Q: The target is a KOW domain-containing protein from Gemmatimonadota: MANIDDCVPGRRARVLQTGVARVAGKTGTIVEVSRTRRPPTGPLKDRVTLDVPGHGEVAFNPADVEVLPDDA

The starting design is an antibody Fv: VH: QVQLVQSGAEVKKPGSSVKVSCKASGGTSTYYSFNWVRQAPGQGLEWMGGINLVVGKANYAQKFQGRVTITADKSTSTAYMELSSLRSEDTAVYYCARTSTYIRDGESLEEVWGQGTTVTVSS VL: QSVLTQPPSASGTPGQRVTISCSGSSSDIDILFFNWYQQLPGTAPKLLIYDDDNRPSGVPDRFSGSKSGTSASLAISGLQSEDEADYYCAALYIINARWVFGGGIKLTVL

Backbone model:
Amino acid sequence: MANIDDCVPGRRARVLQTGVARVAGKTGTIVEVSRTRRPPTGPLKDRVTLDVPGHGEVAFNPADVEVLPDDA
Amino acid sequence: QVQLVQSGAEVKKPGSSVKVSCKASGGTSTYYSFNWVRQAPGQGLEWMGGINLVVGKANYAQKFQGRVTITADKSTSTAYMELSSLRSEDTAVYYCARTSTYIRDGESLEEVWGQGTTVTVSS
Amino acid sequence: QSVLTQPPSASGTPGQRVTISCSGSSSDIDILFFNWYQQLPGTAPKLLIYDDDNRPSGVPDRFSGSKSGTSASLAISGLQSEDEADYYCAALYIINARWVFGGGIKLTVL
């Protein structure tokens, strides 16, 4: 599972075993990151979008991805 | 504020191609995407595809795969959409929109739309 | 393939609260979140709500969004005459990160 603070556009990530089975285990480049809170005291809503080769851009919760080391 | 300025209206014949441009005033960075949405007369909005500037790769709606090409030039802050093999049902207003792709805690999503480009396909 | 259904029209009077619906198929478990757009006659669409319930800067707090399962709602409180417009929902799908727009709903302010 990823901490969204480590999710920066341009970094690489791996898709974990989750509900998007066709891309599970594949790697991609982070192309979108969003962290919002609504209402001000409510839970955080986090989204990470990966460009997964052969599948295009695929959106995930941070819990569904693992950010890879910068030099990978 | 940023404005997206699109190229002017076009009248095209069936079978030809059209390329629409969309320039962001004030420049752009890699933390944006551009999306193309069309609207035929009296109809609703239809997403065609988009391009993320981090990787420079486009993603397309299946309906348009093979006929549409979306590109961007960061040095000129301009996105392009080219639609080939035009048919009369491609008559529409074509909009571009730019959306921020890196939104940190306390920030708001930025999204700006161009004025639209009317493309008319007729004999 | 995926279809978002909106009623074709709705109406209200100034000061009322109106709710505009957007329904995905119960099998559309791949919908990640909904956006809402306002389109005034003769103009480009404007983003009102993103990620189900967030307002961009500059959008009045009388606009609010919510999601329940594969359906979404836009609520407009304190209805004003300038709210007369077409309203579109749009869904982001997880697989292939594709946007799909609903058919739109014309809101009339009486």
């Amino acid at each position: 599972m990823a901490n969204i603070d480590d999710c920066v556009p341009g970094r690489r990530a791996r898709v974990l075993q989750t509900g998007v089975a066709r891309v599970a285990g594949k790697t991609g480049t982070i192309v979108e990151v969003s962290r919002t809170r609504r209402p001000p005291t409510g839970p955080l809503k986090d989204r990470v979008t990966l460009d997964v080769p052969g599948h295009g851009e695929v959106a995930f919760n941070p819990a569904d991805v693992e950010v890879l080391p910068d030099d990978a | 504020q940023v404005q997206l300025v699109q190229s002017g209206a076009e009248v095209k014949k069936p079978g030809s191609s059209v390329k629409v441009s969309c320039k962001a005033s004030g420049g752009t960075s890699t933390y944006y995407s551009f999306n193309w949405v069309r609207q035929a007369p009296g109809q609703g909005l239809e997403w065609m595809g988009g391009i993320n500037l981090v990787v420079g790769k486009a993603n397309y709606a299946q309906k348009f795969q093979g006929r549409v090409t979306i590109t961007a030039d960061k040095s000129t802050s301009t996105a392009y959409m080219e639609l080939s093999s035009l048919r009369s049902e491609d008559t529409a207003v074509y909009y571009c929109a730019r959306t921020s792709t890196y939104i940190r805690d306390g920030e708001s999503l930025e999204e700006v739309w161009g004025q639209g480009t009317t493309v008319t396909v007729s004999s | 393939q995926s279809v978002l259904t909106q009623p074709p029209s709705a109406s209200g009077t100034p000061g009322q609260r109106v709710t505009i619906s957007c329904s995905g198929s119960s099998s559309d478990i791949d919908i990640l979140f909904f956006n809402w757009y306002q389109q005034l006659p003769g103009t480009a669409p404007k983003l009102l709500i993103y990620d189900d319930d967030n307002r961009p800067s500059g959008v009045p707090d009388r606009f609010s969004g919510s999601k329940s399962g594969t359906s979404a709602s836009l609520a407009i409180s304190g209805l004003q005459s300038e709210d007369e417009a077409d309203y579109y929902c749009a869904a982001l799908y997880i697989i292939n990160a594709r946007w799909v727009f609903g058919g739109g709903i014309k809101l009339t302010v009486l």

How does it sit?

A: Numbering is sequential along each chain; antibody residues are marked heavy or light, and unmarked residues are the target's. Heavy CDR3 pairs with the backbone of the V33–R35 strand, heavy CDR2 covers V31, light CDR2 offers acidic side chains to K45 and R47, and light CDR3 meets E57. All structures and outcomes here are computed, with no experimental confirmation.

Q: Heavy Y102 rests on V8, P9 and V33, and light D52 salt-bridges K45. With heavy Y102->R and light D52->F, does the antibody hold on differently?

A: Yes, its predicted hold weakens. Arginine gives up V33 and phenylalanine finds no lasting partner, so lost packing or lost charge pairing may be responsible.

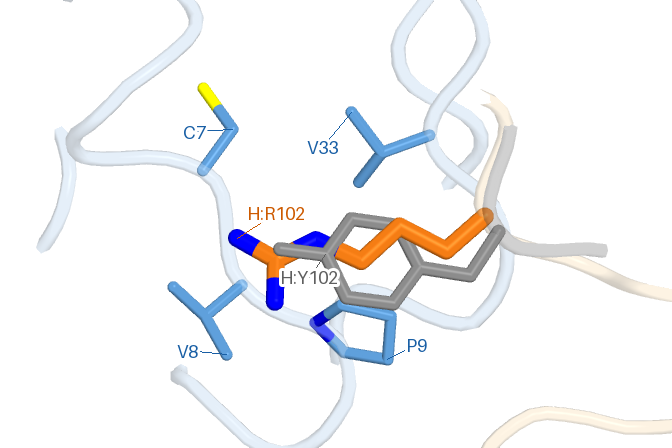
Heavy Y102->R near V8, P9 and V33, with the old side chain gray, the new orange and target residues blue. Each close-up shows one of several predicted models, with close polar atoms joined by dashes; only those that persist from model to model count as bonds in the text.

Q: Heavy T101 touches E32 and bonds to V33's backbone; light N96 grazes H55 and E57. True or false: heavy T101->I with light N96->K outperforms the parent sequence.

A: False, they are predicted to tie. Isoleucine keeps threonine's contacts, suggesting the hydroxyl is dispensable, and lysine's backbone bond to E57 brings no evident gain.

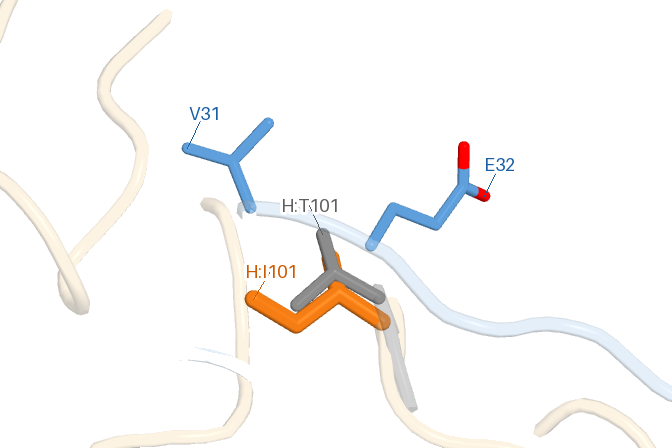
Heavy T101->I beside V31 and E32.

Q: Heavy I103 touches S34 and pairs with the V33 and R35 backbones; light D51 bonds to K45 and R47. Does heavy I103->Y with light D51->T gain or lose affinity?

A: Neither; modelled affinity is conserved. Tyrosine keeps those contacts and adds T36, perhaps offsetting the bonds threonine loses.

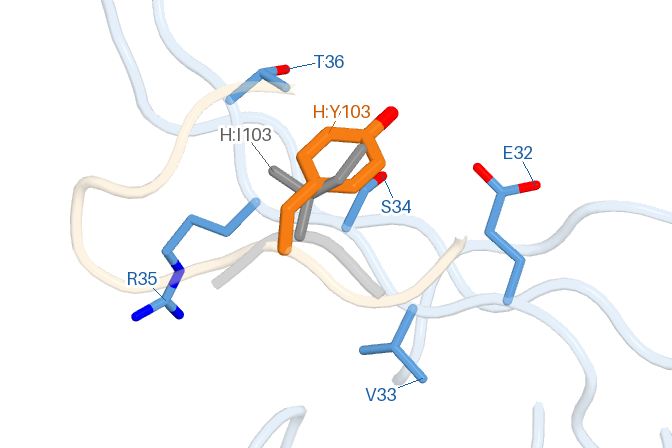
Heavy I103->Y along E32 through T36.

Q: Light N54 hydrogen-bonds to T36, while light L92 has no stable contact. Does the variant with light N54->Q and light L92->R bind more tightly?

A: Yes, it is predicted to, and it becomes the parent sequence. Glutamine lies against T36 and bonds to R37's backbone, while arginine salt-bridges E32. Pairing that acid plausibly helps, though neither mutation is isolated.

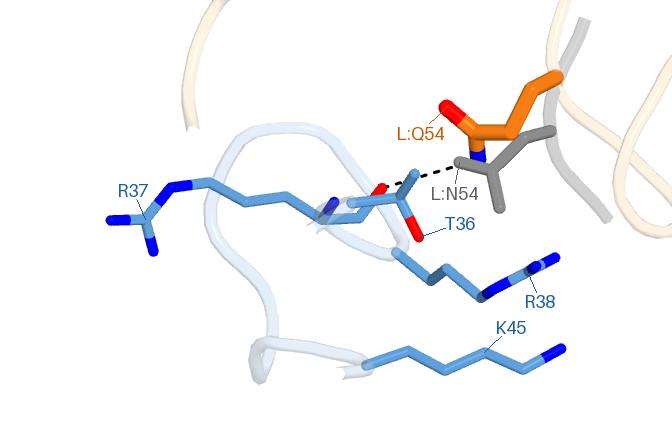
Light N54->Q near T36, R37 and R38.

Q: Heavy V54 covers P9 and V31, and light D53 now salt-bridges R38. Are heavy V54->Q and light D53->Y tolerated?

A: No, predicted affinity falls. Glutamine keeps only P9, tyrosine moves to P40, and two neighbouring salt bridges to K45 disappear. Poorer pairing with this basic patch may contribute.

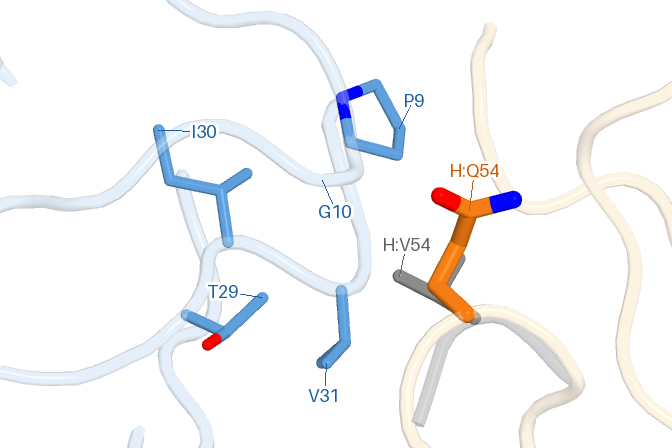
Heavy V54->Q near P9 and V31.

Q: Heavy D105 touches R35 and salt-bridges R37; light I94 pairs with A59's backbone. Do heavy D105->E and light I94->W change the hold?

A: Not really, by prediction. Glutamate bridges to R35 instead, apparently an even trade, and tryptophan adds V20 and V58 without clear benefit.

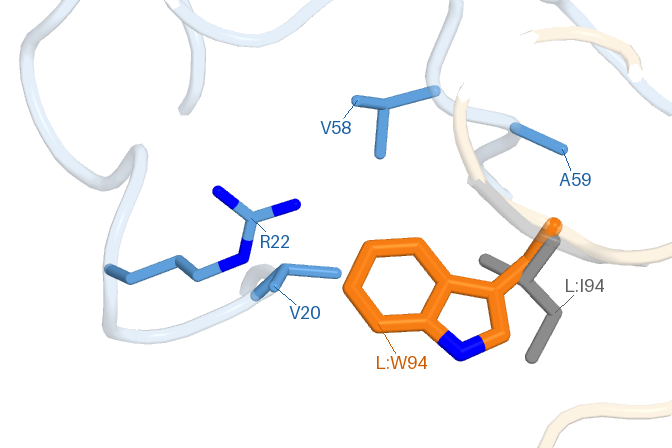
Light I94->W near V20, V58 and A59.

Q: Heavy R104 brushes R35, and light L32 leans on R47. True or false: heavy R104->E with light L32->W beats the parent sequence.

A: False, a tie is expected. Glutamate hardly reaches R35, which may explain why reversing the charge matters little. Tryptophan keeps R47 and adds A59.

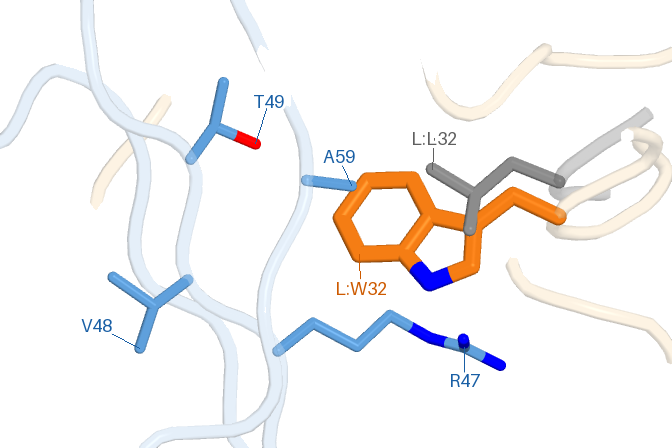
Light L32->W near R47 and A59.

Q: Heavy D105 still meets R35 and R37, and light N96 now pairs with E57's backbone. Explain whether heavy D105->N with light N96->G gains or loses affinity.

A: It gains predicted affinity, and both mutations carry forward. Asparagine lets go of the target, glycine keeps the backbone bond, and light CDR2 contacts shift around K45 and P39. These contacts don't readily explain the gain, though glycine's flexibility might ease backbone pairing.

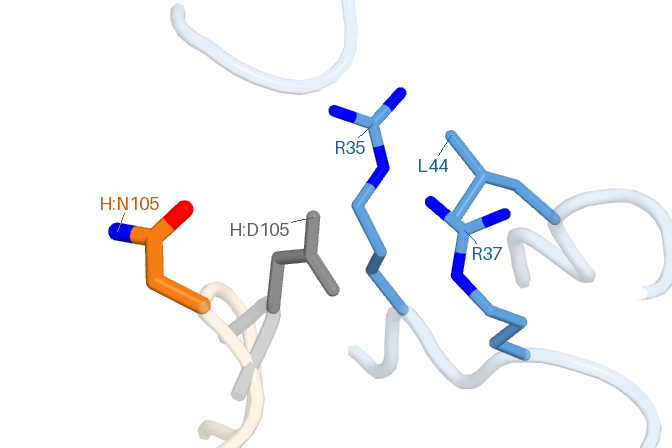
Heavy D105->N near R35, R37 and L44.

Q: Heavy Y31 sits on P9, and heavy R104 now salt-bridges D5. Is binding tighter with heavy Y31->A and heavy R104->D?

A: No, it is modelled as less tight. Alanine still touches P9, and aspartate pairs with R35 instead. Alanine probably buries less of the proline, but the cause is uncertain.

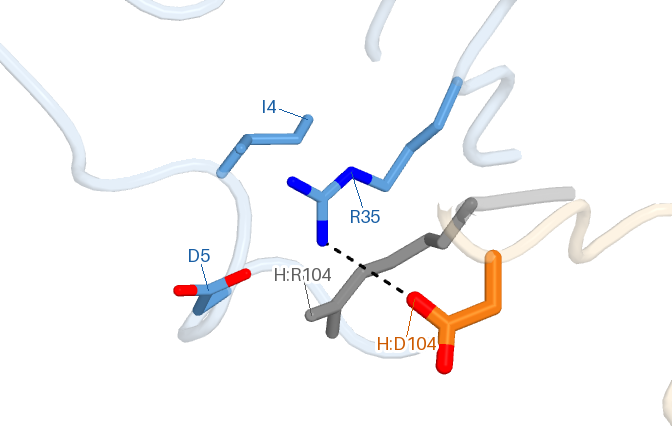
Heavy R104->D near I4, D5 and R35.

Q: Heavy T101 lies against E32, and light F33 against R47. Are heavy T101->F and light F33->D tolerated?

A: No, predicted affinity drops sharply, although phenylalanine adds P9 and V31 and aspartate salt-bridges R47. Crowding beside the paired strand, or losing the ring against R47, could outweigh those contacts.

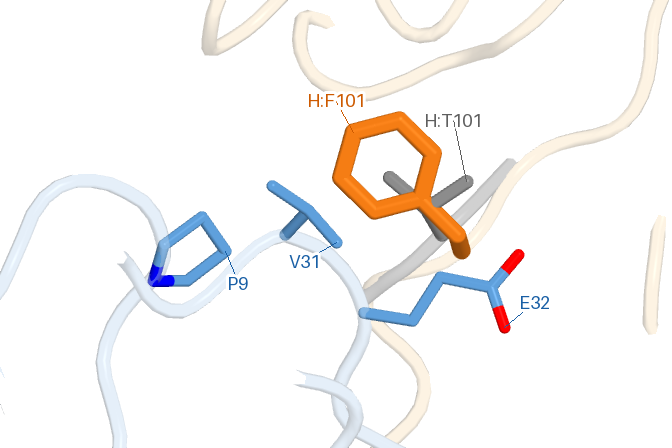
Heavy T101->F among P9, V31 and E32.

Q: Heavy N52 bonds to V31's backbone, and heavy R104 pairs with D5. If we swap in heavy N52->Y and heavy R104->I, is the hold different?

A: Not in the prediction. Tyrosine hydrogen-bonds to E32 instead, and isoleucine nestles against I4, V33 and R35, so the new contacts seem to compensate for the old.

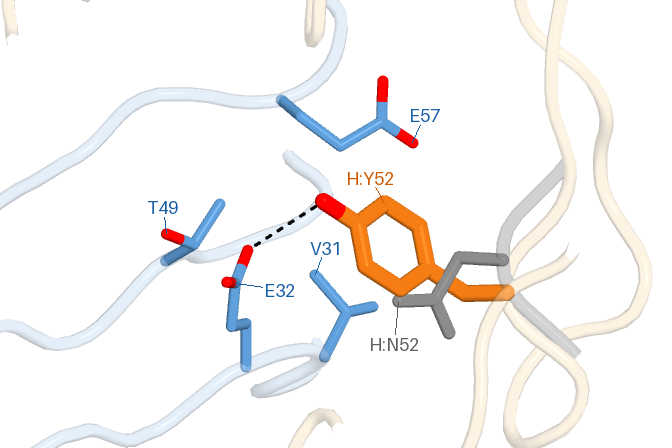
Heavy N52->Y near V31, E32 and E57.

Q: Heavy V54 contacts P9 and V31, and heavy T101 contacts E32. True or false: heavy V54->P with heavy T101->R outperforms the parent sequence.

A: False, it is predicted to do far worse. Proline loses both contacts. Arginine bridges E32 and E57, but light R92 ends up near the like-charged R47. Lost packing, crowding and repulsion are all plausible causes.

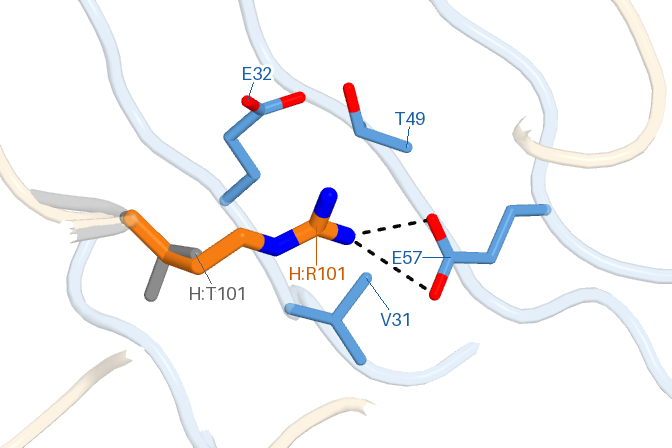
Heavy T101->R near E32, T49 and E57.

Q: Heavy I103 rests on S34, and light I95 on V58. Does heavy I103->V with light I95->L gain or lose affinity?

A: It loses computed affinity. Leucine keeps V58, and valine keeps its backbone bonds but misses S34, suggesting it is too short. Light D51 also releases K45.

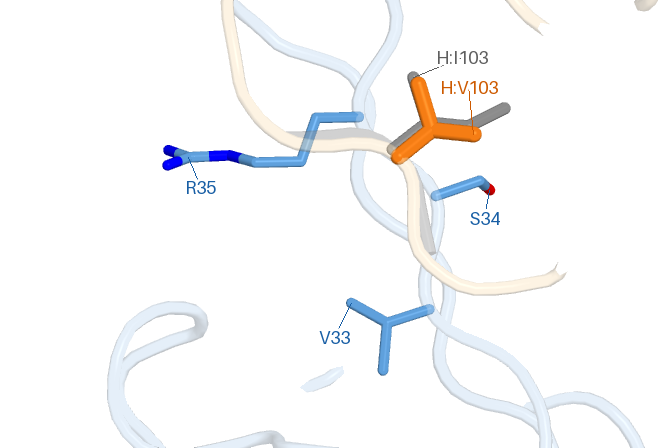
Heavy I103->V beside V33, S34 and R35.

Q: Light F33 lies against R47, and light G96 pairs with E57. Do light F33->L and light G96->Y tighten binding?

A: No, predicted binding is weaker. Leucine scarcely reaches R47, while tyrosine keeps the backbone bond and adds H55 and G56. Aromatic rings suit arginine's flat charged group, so losing phenylalanine may matter, as may losing glycine.

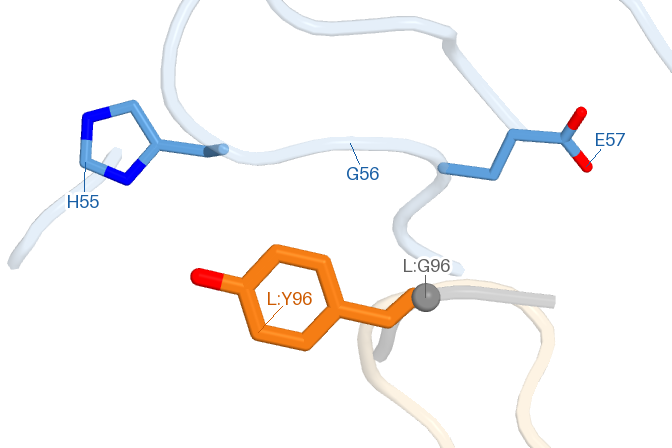
Light G96->Y beside H55, G56 and E57.

Q: Light Q54 contacts T36 and R37, and light I94 pairs with A59. Are light Q54->N and light I94->Q tolerated?

A: Yes, predicted affinity even improves, making this the parent sequence. The restored asparagine keeps both contacts, while the new glutamine adds packing on A59 and another hydrogen bond to its backbone. That bond may help, though the mutations come together.

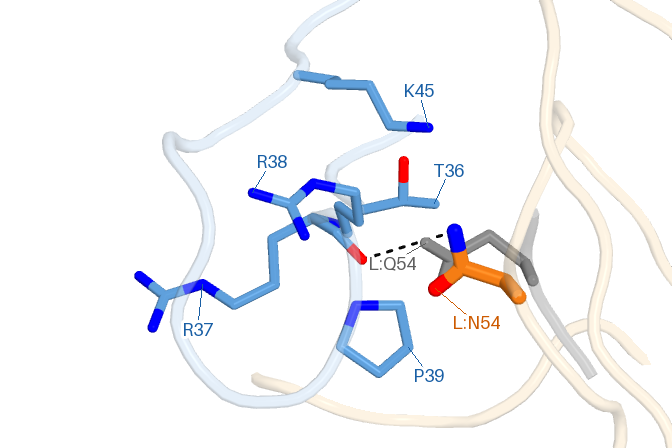
Light Q54->N near T36, R37 and R38.

Q: Heavy Y31 touches P9, and heavy V54 touches P9 and V31. Do heavy Y31->L and heavy V54->M alter the hold?

A: No, the expected hold is the same. Both still cover P9, with methionine trading V31 for G10, so other sizeable nonpolar side chains apparently suffice.

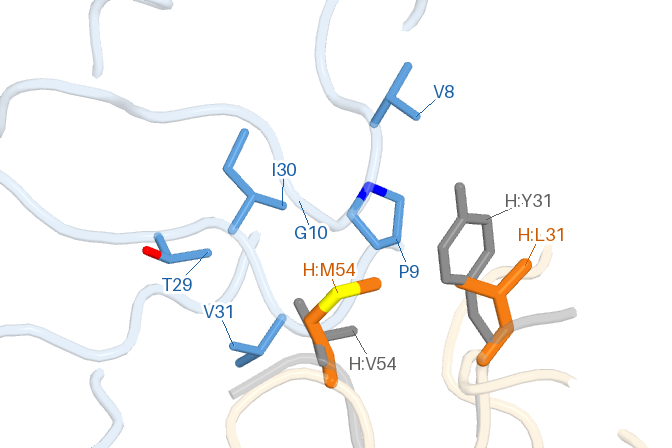
Heavy V54->M and heavy Y31->L near P9, G10 and V31.

Q: Which design is best overall?

A: The one carrying heavy D105->N, light L92->R, light I94->Q and light N96->G: VH: QVQLVQSGAEVKKPGSSVKVSCKASGGTSTYYSFNWVRQAPGQGLEWMGGINLVVGKANYAQKFQGRVTITADKSTSTAYMELSSLRSEDTAVYYCARTSTYIRNGESLEEVWGQGTTVTVSS VL: QSVLTQPPSASGTPGQRVTISCSGSSSDIDILFFNWYQQLPGTAPKLLIYDDDNRPSGVPDRFSGSKSGTSASLAISGLQSEDEADYYCAARYQIGARWVFGGGIKLTVL

It is predicted to bind far better than the start, with a confidently modelled interface.

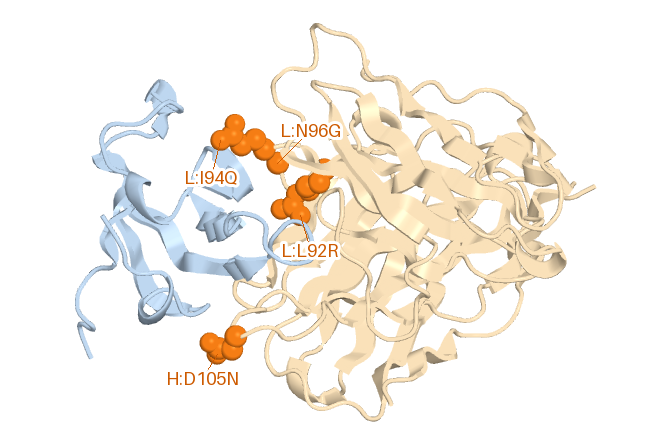
The final complex, with the target pale blue, the binder pale orange and side chains that differ from the start as orange spheres.

Q: What does this target want from a binder?

A: The predictions favor backbone pairing along two strands: heavy T101 and heavy I103 with V33 and R35, and light Q94 and light G96 with A59 and E57. Around that, they favor a modest side chain at heavy 101, enough reach at heavy 103 to meet S34, and nonpolar cover for P9 from heavy 31, 54 and 102. On the light chain, they favor arginine at 92 for E32, a hydrogen-bonding side chain at 94, glycine at 96, an aromatic ring at 33 for R47, and an acidic CDR2 facing R38 and K45.

They disfavor phenylalanine or arginine at heavy 101, proline or glutamine at heavy 54, and aromatic replacements for light D52 or light D53. Because the mutations come in pairs, each preference is an inference, and extra contacts alone do not ensure better predicted binding.